Biochemist: The target is an SCP domain-containing protein from Acytosteliaceae.

Target sequence: MYSGVINFEEIGKKTLELTNVQRRAKGLKDLQWDSDLYKIAESHSKQMADGTVQFGHQGINDRFKKIPFPTTVNTENVAYHDYRRDPAEMALKIWINTEGNLRNMLGPYTHAGVGVAKSNKGEYFFTQLISCKSP

Starting binder sequence: MSRRRARVRKKPSKNPKIRELEEKVAKVVQERLPDKDFNVNIVQDEDGLLVIVYDDTGGILPVVALPDYPEGEEFDDEEVLEELEEKLKKV

A model of the two together, with the target as the first chain:
């Protein structure tokens, strides 16, 4: 019997994998998954999903300050949708069809984390934090 | 504060039904959000019809995804607009 439990971390990892497909198509190096970026991103996605914060980038600078390693540049993508089949593929499709978000995925970064949460209405909320870890 | 230009997006759809839907979507969004600048991007591919409305910062407003209407299938504009109205209630 299938479990009804959604693995939000695996959805986030799939979303990064799909981001890296886009990056390889442009000759760019893969972004490495970072669990600290993931946890910061997951917290924001949960807050959007439960209505504690509005959908968007509010608090972005505080999220960047929470990153526990030095970075030179950081950026963020967010999405929400209620597509029932493959939530990671839908988030990626939204971002590649949105100029600012596509630019963020293809930038000169090294690490990323993708936090995912689901509202009680069935909406998936995504936060992708992308960083250039300092040399 | 001046912007260099409103939106340089994917070239307009060659499908006249998609172009008509873009205009109808833009009208609905403008009526609901009269003070927002936004862009509309509509994609119909093997996975279905996807309507993306986003602001000039790249922030996503509503998204309507209709998997029953992949490329080659005709869609009902009224169904799309009804879904759009439902999503706009959250904006």
């Amino acid at each position: 019997m299938y479990s009804g439990v959604i693995n939000f971390e695996e959805i986030g990892k799939k979303t990064l994998e799909l981001t890296n497909v886009q990056r390889r198509a442009k000759g760019l190096k893969d972004l490495q998954w970072d669990s600290d970026l993931y946890k910061i991103a997951e917290s924001h996605s949960k807050q959007m999903a439960d209505g504690t914060v509005q959908f968007g980038h509010q608090g972005i600078n505080d999220r960047f300050k929470k990153i526990p390693f030095p970075t030179t540049v950081n950026t963020e993508n967010v999405a929400y949708h209620d597509y029932r089949r493959d939530p990671a593929e839908m988030a990626l499709k939204i971002w590649i069809n949105t100029e600012g978000n596509l630019r963020n995925m293809l930038g000169p970064y090294t690490h990323a984390g993708v936090g995912v949460a689901k509202s009680n209405k069935g909406e998936y909320f995504f936060t992708q934090l992308i960083s250039c870890k300092s040399p | 504060m001046s912007r260099r230009r409103a939106r340089v997006r994917k070239k307009p759809s060659k499908n006249p039904k998609i172009r008509e839907l873009e205009e109808k979507v833009a009208k609905v969004v403008q009526e609901r959000l009269p003070d927002k600048d936004f862009n509309v991007n509509i994609v119909q591919d093997e996975d279905g019809l996807l309507v993306i409305v986003y602001d000039d910062t790249g922030g996503i407003l509503p998204v309507v995804a209709l998997p029953d209407y992949p490329e080659g299938e005709e869609f009902d504009d009224e169904e799309v607009l009804e879904e759009l109205e439902e999503k706009l209630k959250k904006v």

Structural biologist: Every structure and change in binding here is computed, not measured in a lab.

Biochemist: What is the expected effect of p.Lys87Tyr in the binder's second helix?

Structural biologist: It is expected to diminish binding, so we keep the starting design. Lys87 forms a salt bridge with target Asp82, which uncharged tyrosine only grazes. The binder also shifts, trading several contacts for others.

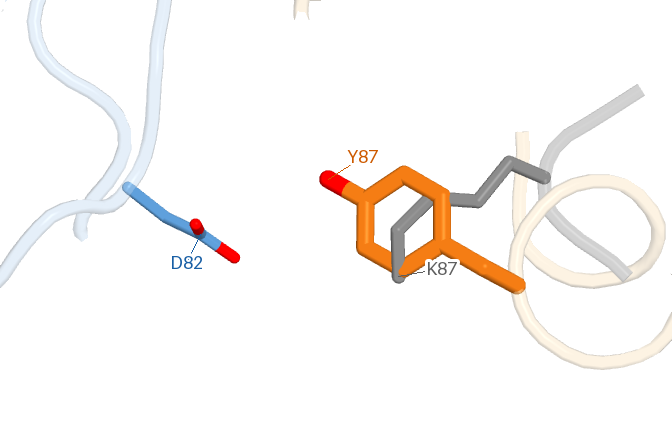
p.Lys87Tyr near target Asp82, with the old binder laid onto the new pose, the old side chain gray, the new one orange and target residues blue. In every panel, a dashed line is a polar contact in that particular model; a bond that most other predictions lack is treated as absent in the text.

Biochemist: Does p.Ile60Val/p.Ala65Val, in the third strand, gain or lose affinity?

Structural biologist: It gains predicted affinity and becomes the working design. Val60 gives up isoleucine's contacts with target Phe55 and Ile94, but Val65 rests against target Tyr83 and Met90, which alanine scarcely reaches. That added hydrophobic contact may help, though neither replacement is tested alone.

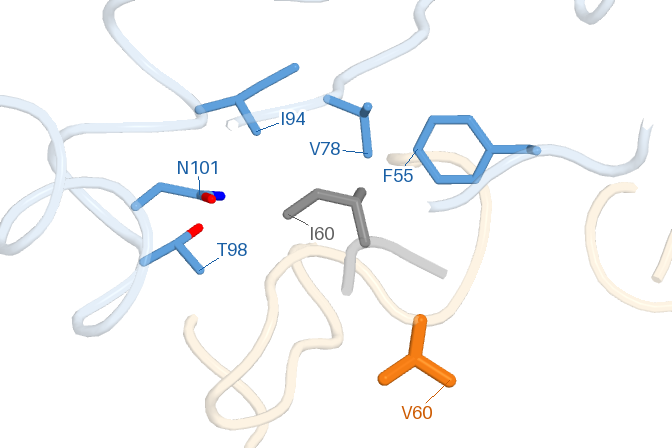
p.Ile60Val amid target Phe55, Val78, Ile94, Thr98 and Asn101.

Biochemist: In the model, does p.Pro62Ile/p.Lys90Arg tighten or loosen the complex?

Structural biologist: It tightens the modelled complex greatly, and both replacements carry forward. In the second helix, Arg90 keeps lysine's salt bridge with target Glu123 and adds a hydrogen bond, involving backbone, with target Gln54. In the third strand, Ile62 largely loses proline's contact with target Tyr80. Elsewhere, binder Asp47 engages target Tyr83 and binder Val60 meets target Phe55, so the gain may have several sources.

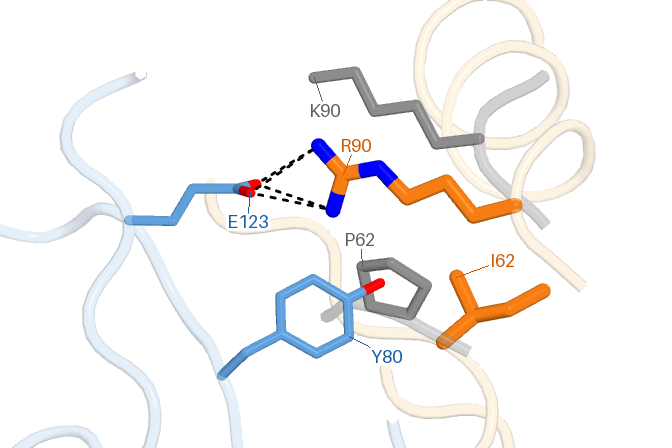
p.Pro62Ile/p.Lys90Arg with target Tyr80 and Glu123.

Biochemist: What should p.Gly59Val/p.Val60Ile do to binding?

Structural biologist: It is expected to have essentially no effect, and the working design stands. Val59 leans on target His57, which glycine only brushes, and Ile60 adds target Ala79 to its contact with Phe55. More contact in this strand brings no evident benefit.

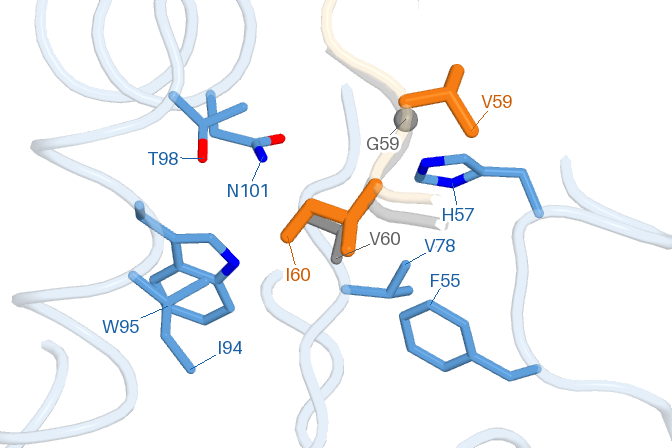
p.Gly59Val/p.Val60Ile with target residues including Phe55, His57 and Ile94.

Biochemist: Does affinity rise or fall with p.Asp45Ser/p.Leu50Met?

Structural biologist: Predicted affinity falls sharply, so the pair is dropped. Loop residue Asp45 pairs with target Lys93, a salt bridge serine cannot make. In the second strand, Leu50 lies against target Met90, Lys93 and Ile94; methionine keeps only Ile94 and picks up Asn97. Losing either the charge or leucine's fit could be responsible.

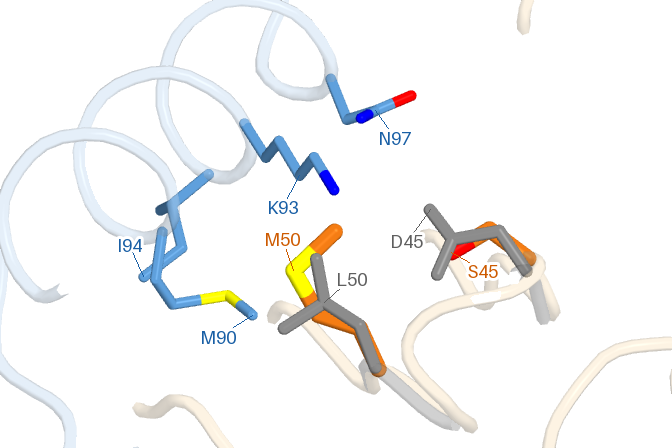
p.Asp45Ser/p.Leu50Met with target Met90, Lys93, Ile94 and Asn97.

Biochemist: Is the complex tighter or looser with p.Tyr54Lys/p.Leu61Ile?

Structural biologist: Much looser in the model, and we keep neither. Tyr54, in the second strand, sits against target Thr98, whereas lysine only skims Thr98 and Glu99. Residue 61 stays marginal to target Phe55 and Tyr80 either way. That points tentatively to position 54, although binder Asp47 also loses target Tyr83.

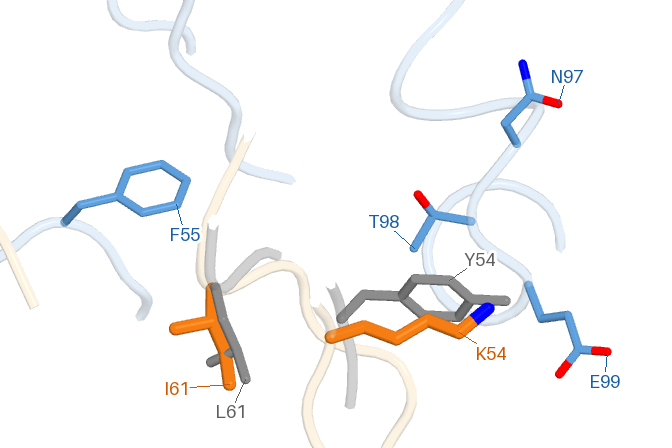
p.Tyr54Lys/p.Leu61Ile with target Phe55, Asn97, Thr98 and Glu99.

Biochemist: What is the expected effect of p.Tyr54Glu?

Structural biologist: It is expected to enhance binding, and it joins the working design. Glutamate preserves the contact with target Thr98 and hydrogen-bonds to the backbone of target Glu99. Binder Gly58 now bonds backbone to backbone with target Gly100 and Asn101. I infer that the carboxylate, a good hydrogen-bond acceptor, helps seat the binder against this helix.

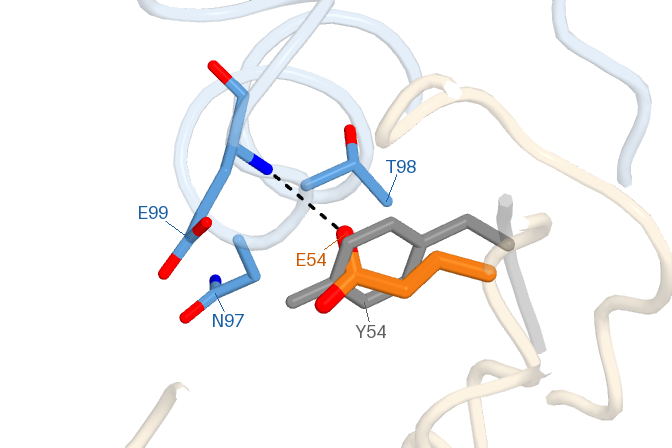
p.Tyr54Glu beside target Asn97, Thr98 and Glu99.

Biochemist: Does p.Leu61Met/p.Val63Ile gain or lose affinity?

Structural biologist: It loses a great deal of predicted affinity and is set aside. Met61 remains as peripheral as leucine. Ile63 retains valine's backbone hydrogen bond with target Tyr80 and its packing against Tyr80 and Ile94, adding Ala79. These third-strand contacts do not explain the loss.

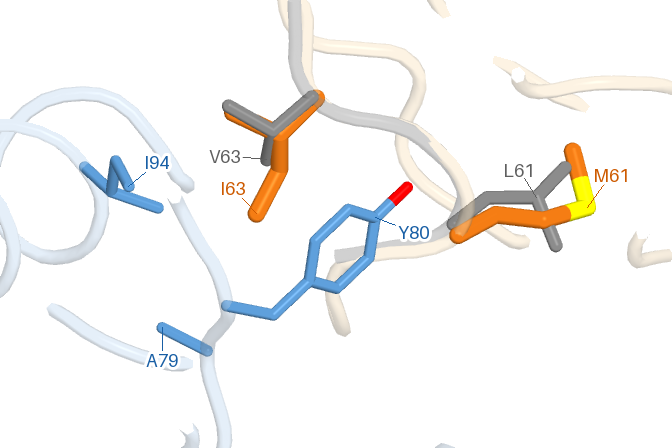
p.Leu61Met/p.Val63Ile with target Ala79, Tyr80 and Ile94.

Biochemist: Does p.Ile52Val/p.Val63Tyr tighten or loosen the complex?

Structural biologist: It loosens the modelled complex severely, so the working design stays. Beforehand, Ile52 in the second strand touches target Ile94 and Asn97, and Val63 touches target Tyr80 and Ile94. The variant cannot be placed reliably, so its contacts are unknown. Tyrosine may be too bulky, or valine too short.

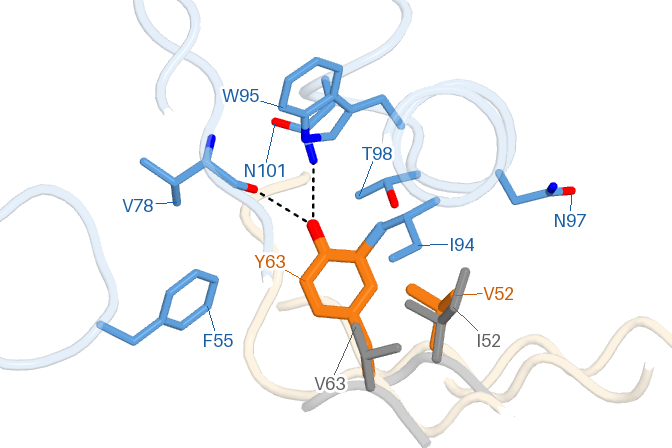
p.Ile52Val/p.Val63Tyr with target residues including Phe55, Ile94 and Asn97.

Biochemist: What would p.Lys87Tyr do in the present working design?

Structural biologist: It is expected to diminish binding greatly and is not kept. Lys87 now lies along target Tyr80 and forms a salt bridge with target Glu123. Tyrosine hardly reaches either, and binder Glu54 loses its hydrogen bond too. In both settings, a positive charge seems to suit the acidic neighbors.

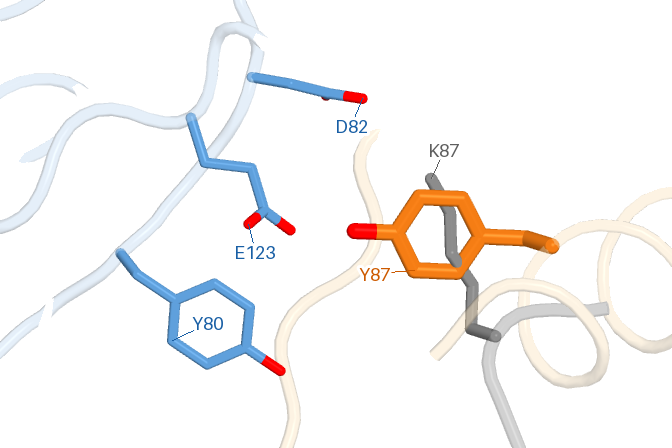
p.Lys87Tyr near target Tyr80, Asp82 and Glu123, with the old binder laid onto the new pose.

Biochemist: Does affinity go up or down with p.Lys87Leu/p.Arg90Asn?

Structural biologist: Far down, by prediction, so both are discarded. Leu87 makes only glancing contact with target Tyr80, while Asn90 retains the hydrogen bond with target Gln54. Both salt bridges to target Glu123 disappear, a plausible cause.

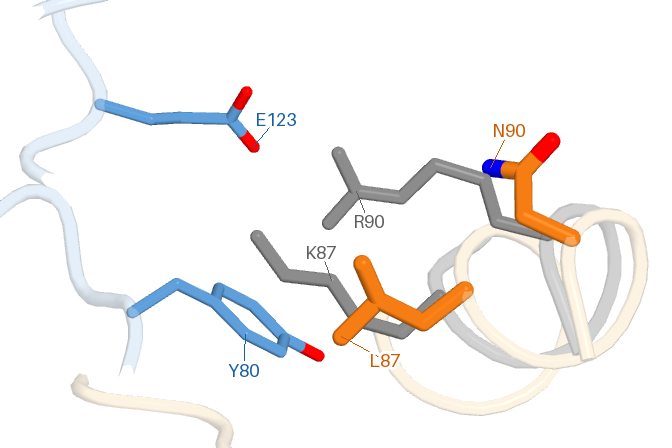
p.Lys87Leu/p.Arg90Asn with target Tyr80 and Glu123.

Biochemist: Is the complex tighter or looser with p.Glu54Asn?

Structural biologist: Far looser in the model, so Glu54 stays. Asparagine still touches target Thr98 but misses the Glu99 backbone, and binder Gly58 loses its backbone pairing with target Asn101. Polarity alone appears insufficient; glutamate's length, charge or both probably matter.

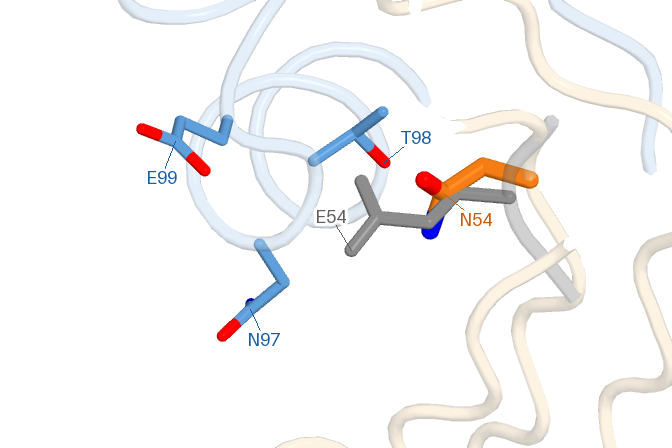
p.Glu54Asn beside target Asn97, Thr98 and Glu99.

Biochemist: How should p.Glu54Trp/p.Val60Gly affect binding?

Structural biologist: It is expected to diminish binding, and we leave it behind. Tryptophan keeps target Thr98 without the hydrogen bond to Glu99, and glycine lets go of target Phe55. The binder shifts, and its Leu61 takes over the Phe55 contact, but its Gly58 and Val63 lose their backbone bonds to the target. Either replacement could contribute.

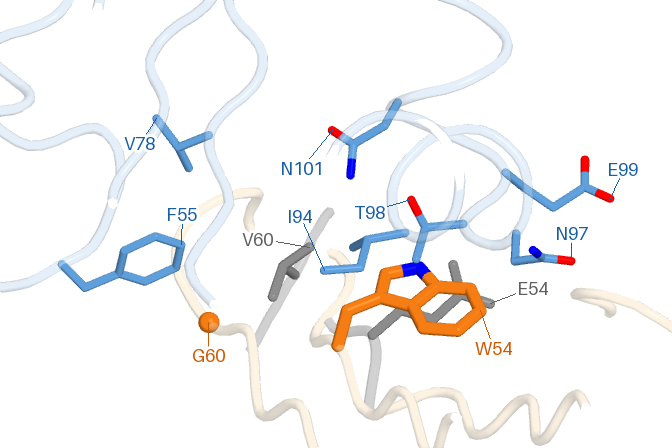
p.Glu54Trp/p.Val60Gly with target residues including Phe55, Thr98 and Glu99.

Biochemist: Does p.Val43Ile/p.Arg90His gain or lose affinity?

Structural biologist: Neither; predicted affinity is about the same, and the working design is unchanged. In the first strand, Ile43 reaches target Asn97, which valine only grazes. His90 swaps arginine's salt bridge for a hydrogen bond to target Glu123 and loses Gln54, but nestles against Tyr80 and Phe125. Binder Leu50 and Ile52 lose some packing, so gains and losses may cancel.

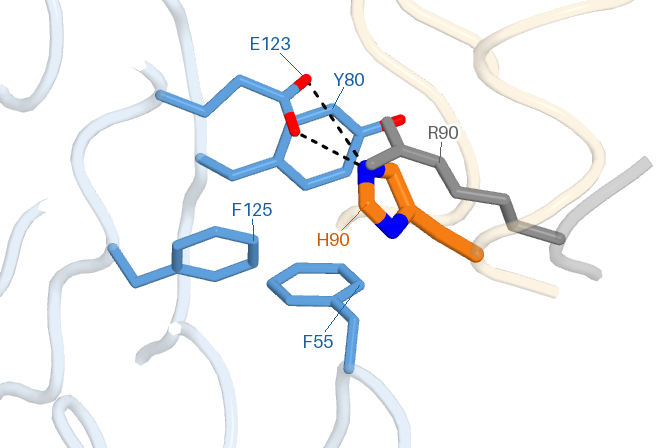
p.Arg90His with target Phe55, Tyr80, Glu123 and Phe125.

Biochemist: Does p.Val43Gly/p.Arg90Met tighten or loosen the complex?

Structural biologist: It loosens the modelled complex and is not carried forward. Gly43 makes no lasting contact, and Met90 touches target Tyr80 but bonds to neither Glu123 nor Gln54. Alongside histidine and asparagine, this suggests that position 90 benefits from a polar link to Glu123, though each comes with a second replacement.

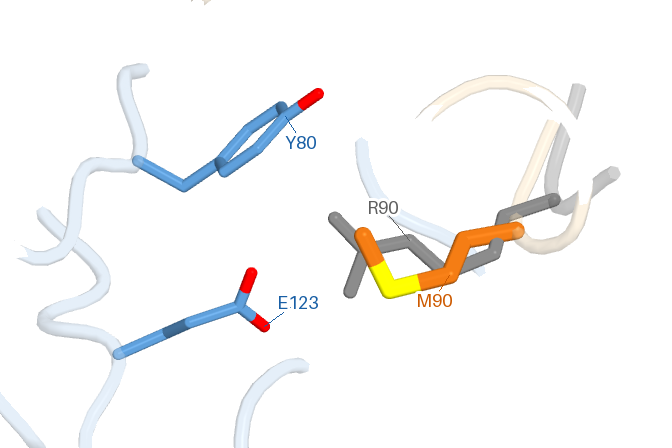
p.Arg90Met with target Tyr80 and Glu123.

Biochemist: What is the expected effect of p.Asp47Glu/p.Val63Ile?

Structural biologist: It is expected to diminish binding greatly, so neither is adopted. In the binder's loop, Glu47 keeps aspartate's salt bridge with target Lys93 and its packing against Tyr83. However, it loses the Tyr83 hydrogen bond and approaches target Glu89, which may repel it. Ile63 again adds target Ala79. Both designs containing Ile63 fare badly, making it suspect, although it is never isolated.

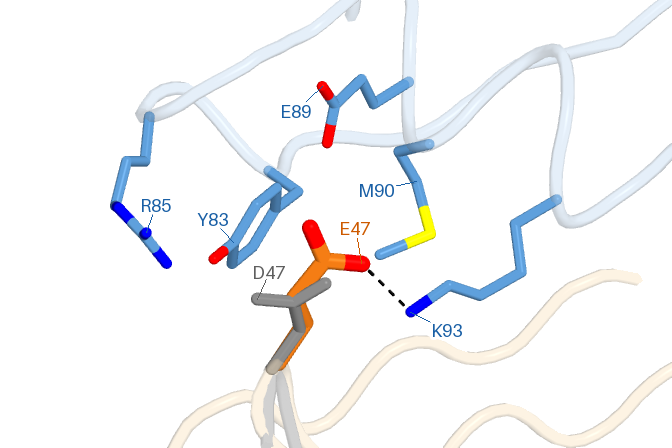
p.Asp47Glu with target Tyr83, Arg85, Glu89, Met90 and Lys93.

Biochemist: Which design is best overall?

Structural biologist: The one carrying p.Tyr54Glu/p.Ile60Val/p.Pro62Ile/p.Ala65Val/p.Lys90Arg. Its predicted binding is far better than the starting design's, and its interface is modelled with confidence.

Final binder sequence: MSRRRARVRKKPSKNPKIRELEEKVAKVVQERLPDKDFNVNIVQDEDGLLVIVEDDTGGVLIVVVLPDYPEGEEFDDEEVLEELEEKLKRV

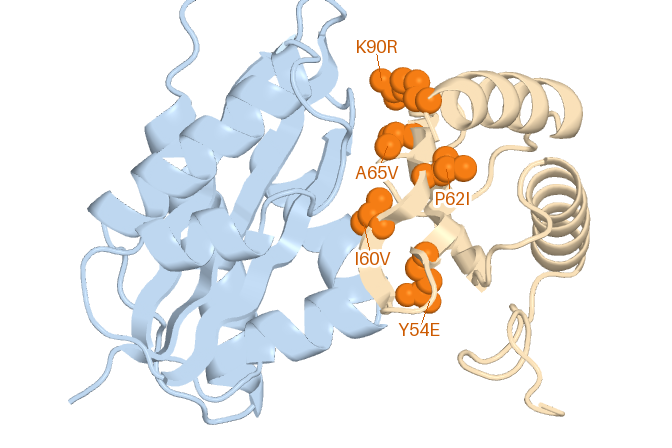
The whole final complex, with the target pale blue, the binder pale orange and side chains that differ from the start as orange spheres.

Biochemist: What does this target want from a binder?

Structural biologist: The predictions favor modest hydrophobic side chains on the binder's strands. Leu50, Ile52, Val60, Val63 and Val65 together cover target Phe55, Tyr80, Tyr83, Met90 and Ile94.

Around them, the predictions favor well-placed polar groups. Binder Asp45 and Asp47 pair with target Lys93, while binder Lys87 and Arg90 pair with target Glu123. Binder Glu54 reaches the backbone of target Glu99, supported by backbone bonds from binder Gly58 to target Gly100 and Asn101.

The clearest things to avoid are tyrosine at binder position 87 and asparagine at 54, each tested alone. Paired replacements also caution against enlarging Val63, lengthening Asp47, removing the charge at 45 or losing the polar link from 90 to target Glu123. Extra contact alone does not reliably improve predicted binding.